The target is a STAS domain-containing protein from Sulfurimonas sp.

Target sequence: MLKIQRDYNDEYIVYKCMGSMNVNDLEKFESMIQEDIAKTYAFIFSFRYLHNIDADAVKFLHEVYVLGVNNACEMIISGLNMQVAIMIEVFRTDKLYTVKKNLIDAKEMLDSGYDEALYYS

Starting nanobody, numbered sequentially along the chain: QVQLQESGGGLVQTGGSLRLSCKASGRTSNIFRMAWSRQAPGKQREFVASIKWDDGRAYYSGSVKGRFTVSRDNAKETVYLQMNDLKPEDSAVYYCAAKVEEKEGGIPIVKLYWGRGTQVTVSS

This is the structural model for those sequences.
Amino acid sequence: MLKIQRDYNDEYIVYKCMGSMNVNDLEKFESMIQEDIAKTYAFIFSFRYLHNIDADAVKFLHEVYVLGVNNACEMIISGLNMQVAIMIEVFRTDKLYTVKKNLIDAKEMLDSGYDEALYYS
Amino acid sequence: QVQLQESGGGLVQTGGSLRLSCKASGRTSNIFRMAWSRQAPGKQREFVASIKWDDGRAYYSGSVKGRFTVSRDNAKETVYLQMNDLKPEDSAVYYCAAKVEEKEGGIPIVKLYWGRGTQVTVSS
């Protein structure tokens, strides 16, 4: 069963996803995203406590990415464990989302603004 | 009631540069964010960059970071996308978007407006 906690600030929304994500969780998850998507510029999906994800849920994350782009949002995943990371990679979902090691890194990227030049100078 | 007009697209060689512009007109006073997305034929639309209107903080997708820069000119109500070190995979129609806070019956809502797009083609 999937449990989601939302944490807001005035710039982005964090979805802390916990437990297991499967087809039975997706309607509620989509409804929450639709409520929030017009009001924000970025979503961070924190999967630190997400133990399992099935193929239908990964395909749904692809649809969520499309929805986010169609709403001019940046879409970030963080906190992948090995099993969830393998599923994300098999479906190439990691080629769409920005992937960060953990929630702290994801927030730091958004809070400070992104400046690629600092990493290469 | 915001209209967006992109310009600056065209044909460019690999490694070259282009600068896109997007001028906002109409009821622009409540724009709080502008963004760039792109779509190549047969591909999904993808996020490129966005900018907060009030402070100019910018955000970039991983595919363009370090090569593209978004900026704004509030006086001209215009956002820019400077694209450097262009690659064939950057070829796409580039769309501008604006997020505008509006009120209906005293309830705040956000409206999203899209431009018609401008074609960027990067030849090898």

All structures and outcomes here are computed, so gains and losses reflect predictions about the interface and not measured affinities.

## Step 1: Positions 32, 33 and 52

Changing the binder's Phe32 to Lys, Arg33 to Lys and Lys52 to Asn brings a large predicted gain. In CDR1, Phe32 only grazed target Ala38, whereas Lys32 rests against target Tyr41. Lys33 keeps the arginine's contact with that tyrosine, and adds hydrogen bonds to the target backbone at Tyr41 and Ala72 and a salt bridge to Glu74. In CDR2, Asn52 gives up a salt bridge to target Glu11.

The pose also shifts, bringing binder Ser50 into a hydrogen bond with target Glu74. Lys33 looks well placed, but no change can be credited alone. All three carry forward as the running best.

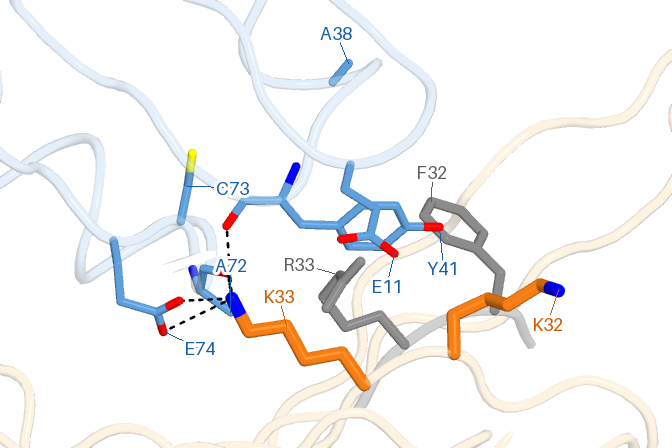
Binder changes Arg33 to Lys and Phe32 to Lys near target Tyr41, Ala72 and Glu74, with old side chains gray, new ones orange and target residues blue. In every panel, a dashed line is a polar contact in that particular model; the text goes by what most predictions agree on, which may be fewer bonds.

## Step 2: Position 57

Binder Arg57 to Lys, in CDR2, is expected to hurt. Arginine forms a salt bridge with target Glu11, hydrogen-bonds to the backbone of Leu110 and Asp111, and lies against Ser112. Lysine keeps only the Asp111 and Ser112 contacts. The charge is the same, so the likely difference is arginine's broad guanidinium group, which can serve several partners at once. Arg57 stays.

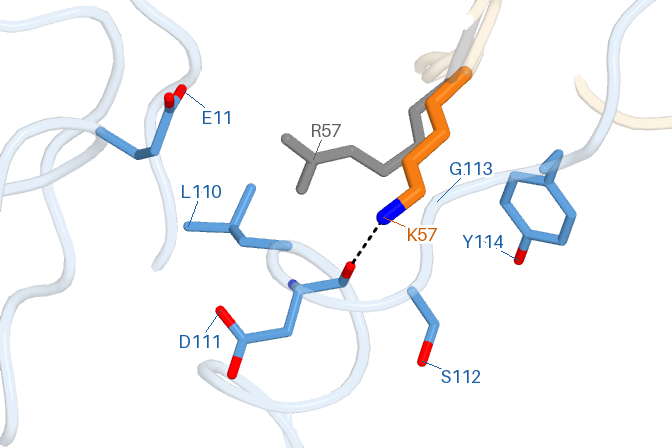
Binder Arg57 to Lys, with target Glu11, Leu110, Asp111 and Ser112.

## Step 3: Positions 33, 51 and 112

A large predicted loss follows from changing binder Lys33 to Arg, Ile51 to Pro and Leu112 to Asp. The variant cannot be placed reliably, so its contacts are unknown. It alters the lysine that bridges to target Glu74, along with hydrophobic side chains that lie against target Glu116 (Ile51) and Asn71 (Leu112). Proline might also distort the strand entering CDR2. None is kept.

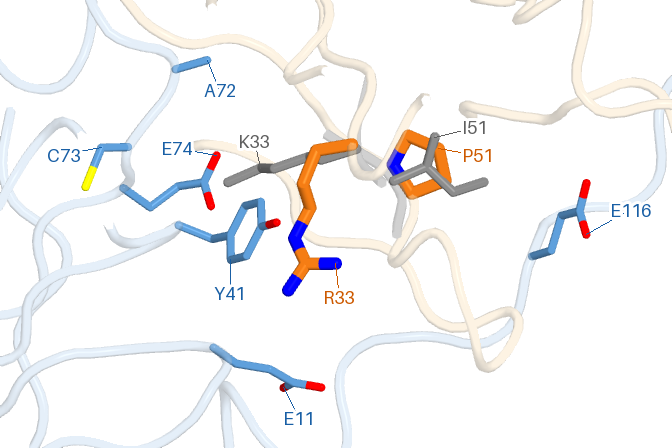
Binder Lys33 to Arg and Ile51 to Pro, laid onto the earlier pose, near target Tyr41, Glu74 and Glu116.

## Step 4: Positions 50, 52 and 58

Binder Ser50 to Ala, Asn52 to Ser and Ala58 to Gly together give a large predicted loss. Without a hydroxyl, Ala50 cannot hydrogen-bond to target Glu74. Position 52 has no steady contact before or after, and Gly58 preserves the backbone hydrogen bond to target Tyr114. The missing hydroxyl is a plausible cause, though glycine could also loosen the loop. The running best stands.

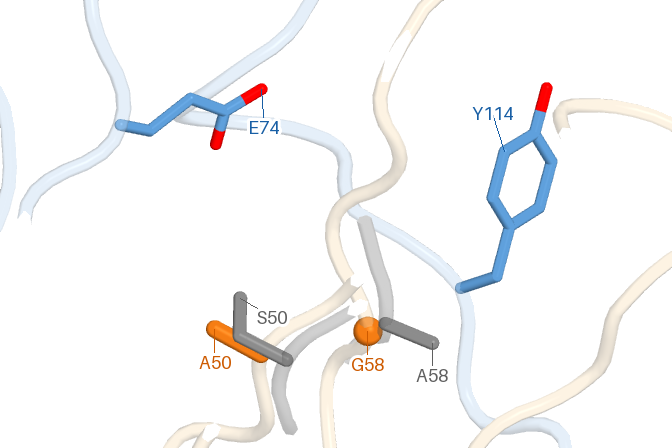
Binder Ala58 to Gly and Ser50 to Ala, with target Glu74 and Tyr114.

## Step 5: Positions 58, 109 and 110

Changing binder Ala58 to Val, Ile109 to Val and Val110 to Phe is expected to help. Val58 retains the backbone hydrogen bond to target Tyr114 and now also nestles against Tyr114 and Glu116. In CDR3, Val110 only skimmed the target, but Phe110 covers the loop from Ala38 to Tyr41 and makes a backbone hydrogen bond with Ala38. Val109 merely brushes that alanine.

Nearby, binder Asn52 now meets target Tyr41, and binder Asp55 comes close to the like-charged Glu11. The larger hydrophobic side chains at 58 and 110 probably bury more surface, although their shares cannot be separated. This becomes the running best.

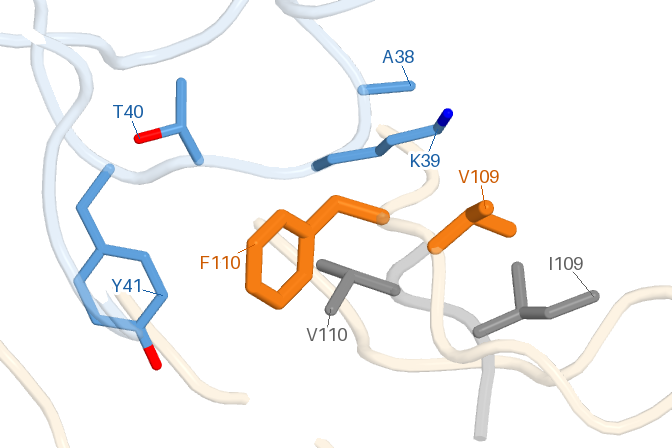
Binder Val110 to Phe and Ile109 to Val, beside target Ala38, Lys39, Thr40 and Tyr41.

## Step 6: Positions 50, 59 and 110

With binder Ser50 to Arg, Tyr59 to Lys and Phe110 to Tyr, the predicted loss is large. No dependable pose emerges. In the running best, Tyr59 lies against target Glu74, Leu110 and Gly113 and hydrogen-bonds to the Leu110 backbone, while Ser50 also engages Glu74. Positive charges might seem to suit that glutamate, but long, flexible side chains may fit poorly here. The added hydroxyl at 110 cannot be judged separately, and all three are dropped.

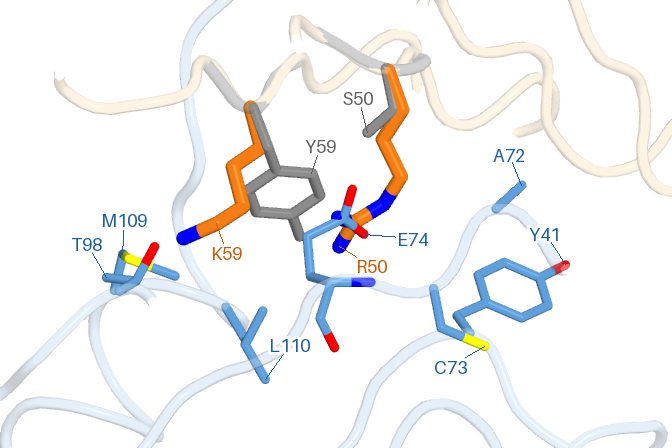
Binder Tyr59 to Lys and Ser50 to Arg, overlaid on the earlier pose, with target Glu74, Met109 and Leu110.

## Step 7: Positions 52, 56 and 112

Binder Asn52 to Ser, Gly56 to Trp and Leu112 to Phe are expected to hurt badly. The model is too uncertain to show new contacts. Previously, Asn52 touched target Tyr41, Leu112 touched Asn71, and Gly56 lightly skirted target residues 114 to 116. Putting tryptophan in place of glycine may strain CDR2, but the other changes could contribute. The running best is unchanged.

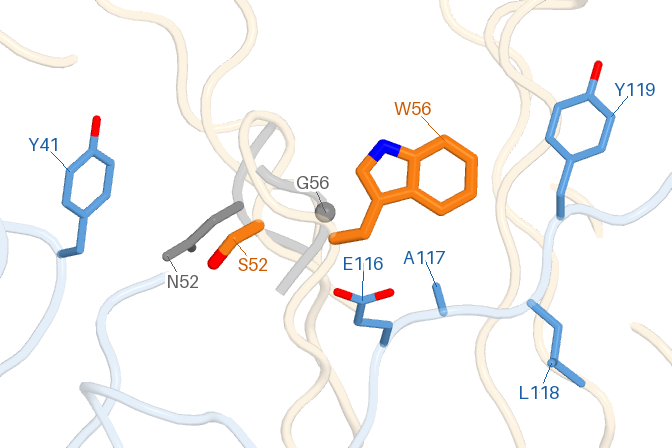
Binder Gly56 to Trp and Asn52 to Ser, with target Tyr41, Glu116 and Tyr119.

## Step 8: Positions 50, 57 and 59

Changing binder Ser50 to Tyr, Arg57 to Glu and Tyr59 to Arg produces a large predicted loss. The binding geometry is left unresolved. Glu57 would put a negative charge where arginine paired with target Glu11 and donated hydrogen bonds to the backbone. The other changes replace the small hydroxyl side chain and the ring beside target Glu74. Any of these could matter, and none carries forward.

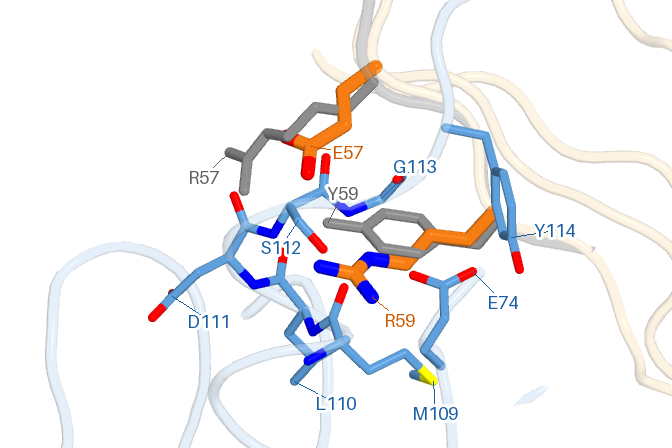
Binder Tyr59 to Arg and Arg57 to Glu, placed on the earlier pose, near target Glu74, Leu110 and Asp111.

## Step 9: Position 59

On its own, binder Tyr59 to Val is expected to hurt greatly. Valine still touches target Glu74, but loses the contacts with Leu110 and Gly113 and the backbone hydrogen bond. Binder Val58 and Lys65 also lose side-chain contacts with target Tyr114. Tyrosine's reach and hydroxyl seem to secure this part of the interface, so it stays.

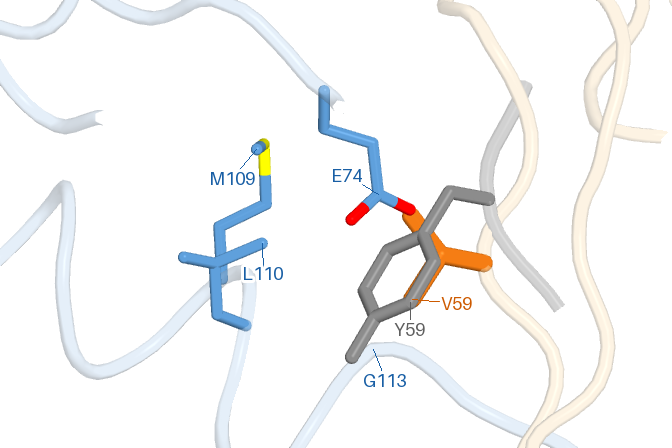
Binder Tyr59 to Val, with target Glu74, Leu110 and Gly113.

## Step 10: Positions 58, 59 and 99

The combination of binder Val58 to Tyr, Tyr59 to Ser and Lys99 to Asn gives a large predicted loss. Its placement is uncertain. Serine presumably falls short at 59, as valine did. In CDR3, asparagine lacks the length and charge with which Lys99 reaches the target backbone at Thr40 and Asn71, and Tyr58 adds bulk beside target Tyr114. The set is discarded.

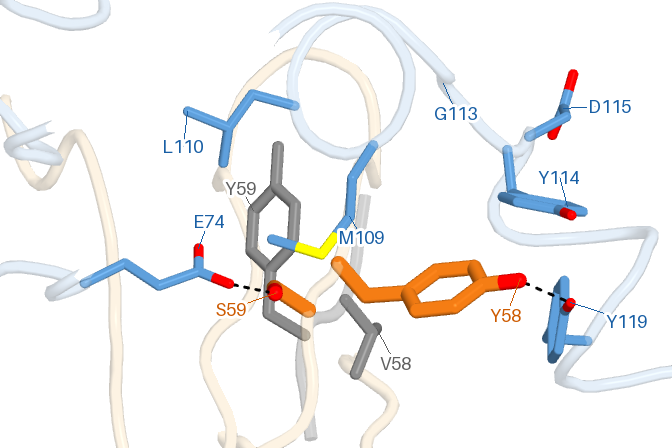
Binder Val58 to Tyr and Tyr59 to Ser, near target Glu74, Leu110 and Tyr114.

## Step 11: Position 50

Binder Ser50 to Lys is expected to hurt severely. Serine hydrogen-bonds to target Glu74, and lysine could in principle form a salt bridge there, yet the variant finds no trustworthy pose. The site probably has room only for a small side chain, and binder Lys33 already supplies a positive partner. Ser50 remains.

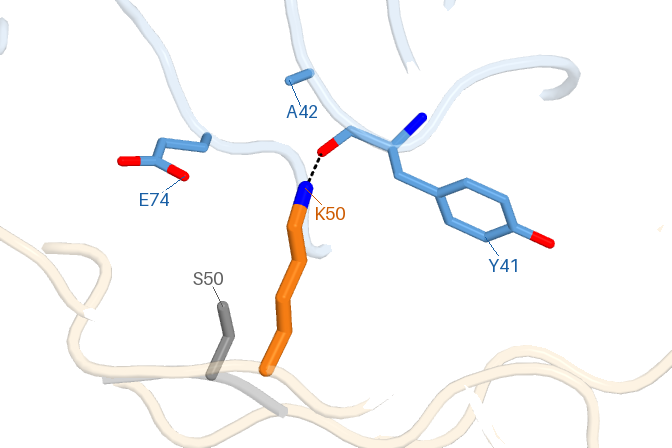
Binder Ser50 to Lys, with target Tyr41, Ala42 and Glu74.

## Step 12: Position 59

For binder Tyr59 to Trp, the result is a large predicted loss. Tryptophan keeps the contacts with target Leu110 and Gly113 and adds packing and a backbone hydrogen bond at Met109, but it leaves Glu74. The contacts do not readily explain so large a drop. Since valine kept only Glu74, tyrosine's advantage may be that it spans both sides. It is retained.

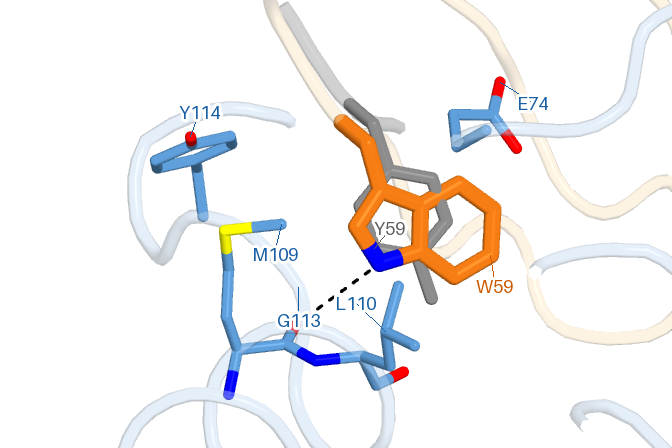
Binder Tyr59 to Trp, with target Glu74, Met109, Leu110 and Gly113.

## Step 13: Positions 51, 58 and 99

Binder Ile51 to Arg, Val58 to Thr and Lys99 to Tyr add up to a large predicted loss. No reliable complex is modelled. The first two put polar groups where hydrophobic side chains lay against target Glu116. Tyr99 removes the ammonium group that bonded to the target backbone at Thr40 and Asn71. The cause cannot be singled out, and the running best holds.

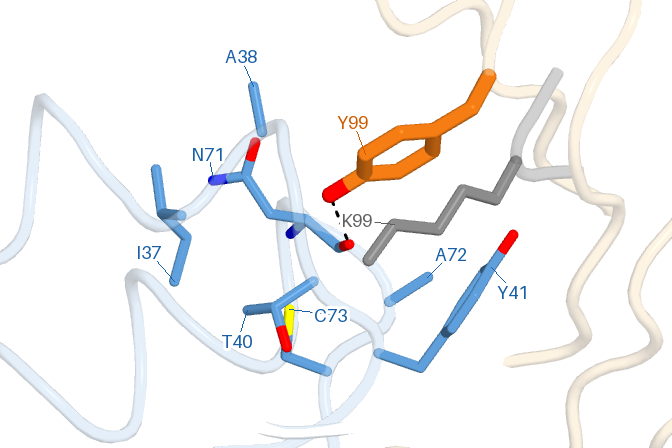
Binder Lys99 to Tyr, near target Thr40, Asn71 and Ala72.

## Step 14: Positions 35, 50 and 56

Changing binder Ala35 to Gly, Ser50 to Asp and Gly56 to Asp is expected to hurt heavily. Again the pose is unsettled. Ala35 had only faint contact with target Ala72. Asp50 would face target Glu74, and Asp56 would sit near Asp115 and Glu116, so charge repulsion is a reasonable but untested explanation. These changes are left behind.

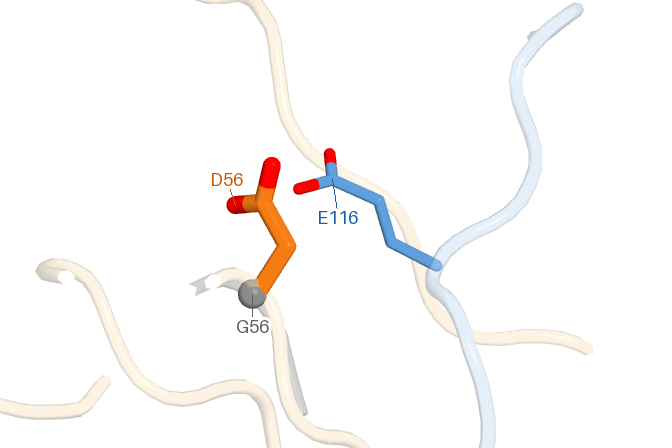
Binder Gly56 to Asp, superimposed on the earlier pose, beside target Glu116.

## Step 15: Position 56

Binder Gly56 to Ala registers a predicted loss. The new methyl group meets target Tyr119, but binder Lys65 loses its hydrogen bond to target Tyr114, and binder Arg72 its salt bridge to target Glu116. Glycine may allow a loop shape that side chains disfavor, which would also fit the tryptophan and aspartate variants. Gly56 is kept.

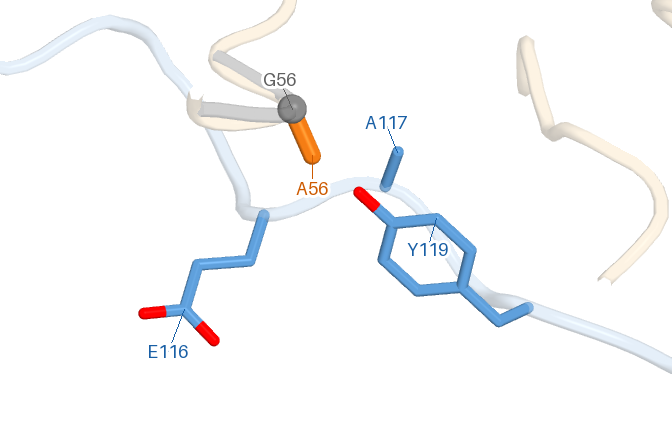
Binder Gly56 to Ala, with target Glu116, Ala117 and Tyr119.

## Step 16: Positions 33, 52 and 110

Together, binder Lys33 to Arg, Asn52 to Lys and Phe110 to Ile cause a large predicted loss. Arg33 pairs with target Glu11, giving up the Glu74 salt bridge and the backbone hydrogen bonds, while binder Arg57 loses its own bridge to Glu11. Lys52 leaves target Tyr41 and only grazes Glu11. Ile110 touches target Lys39 and Tyr41 but loses Ala38 and Thr40. Several contact networks thin out at once, so none of the changes can be blamed alone, and none is adopted.

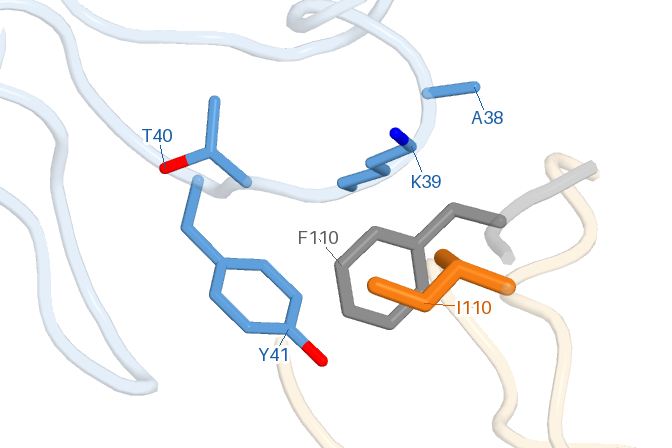
Binder Phe110 to Ile, beside target Ala38, Lys39, Thr40 and Tyr41.

## Step 17: Position 52

Binder Asn52 to Arg yields a predicted gain. Arginine keeps the contact with target Tyr41 and adds salt bridges to Glu11 and Glu74. Its long, forked side chain apparently links glutamates that lysine never joined from this position. Binder Tyr59 also gains contact with target Met109. The Lys65 and Arg72 contacts lost in step 15 disappear here too, so they seem dispensable. Arg52 joins the running best.

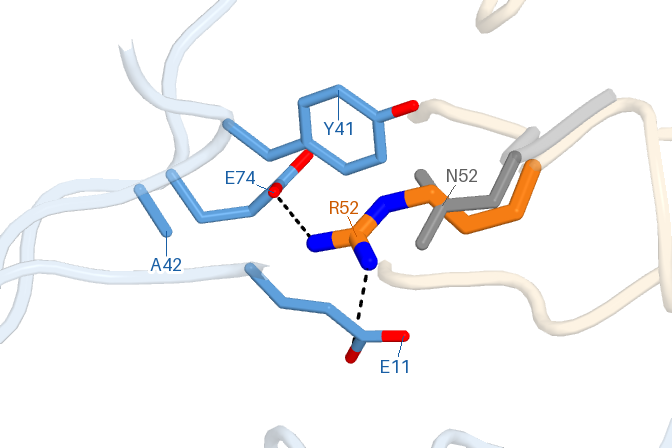
Binder Asn52 to Arg, with target Glu11, Tyr41 and Glu74.

## The resulting design

The best design overall combines steps 1, 5 and 17. It shows a large predicted gain over the start, and its interface is modelled with confidence.

Final sequence: QVQLQESGGGLVQTGGSLRLSCKASGRTSNIKKMAWSRQAPGKQREFVASIRWDDGRVYYSGSVKGRFTVSRDNAKETVYLQMNDLKPEDSAVYYCAAKVEEKEGGIPVFKLYWGRGTQVTVSS

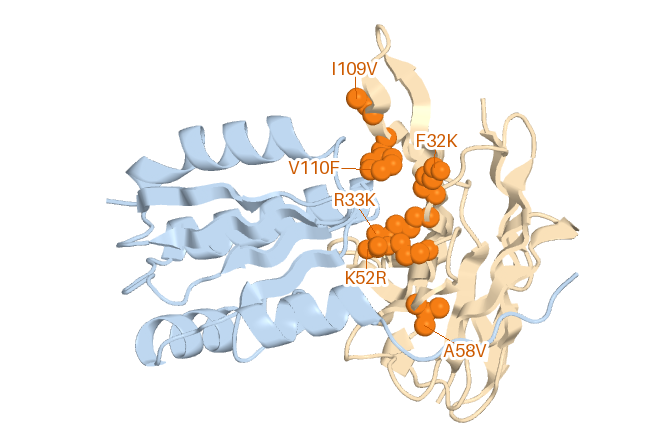
The whole final complex, with the target pale blue, the binder pale orange and side chains that differ from the start as orange spheres.

The predictions favor precisely placed positive charge around target Glu11 and Glu74, supplied by binder Lys33, Arg52 and Arg57. Single changes support arginine over asparagine at 52 and over lysine at 57. They also favor small, polar Ser50 beside Glu74, glycine at 56, and a tyrosine at 59 that reaches from Glu74 to the target's Leu110 backbone.

The favored design puts hydrophobic Val58 against target Tyr114 and aromatic Phe110 across the target's Ala38 to Tyr41 loop, while binder Lys99 donates hydrogen bonds to the target backbone. These preferences are less certain because they were tested only in combinations. Framework residues Gln44, Arg45, Phe47 and Trp114, never varied, meet the target helix around Tyr65 to Asn70.

The predictions argue against long side chains at 50, added bulk at 56, and either a smaller or a larger replacement for Tyr59. More tentatively, they disfavor new negative charges facing the target's glutamates. Opposite charge appears to help only where the side chain has the room and shape to reach its partners.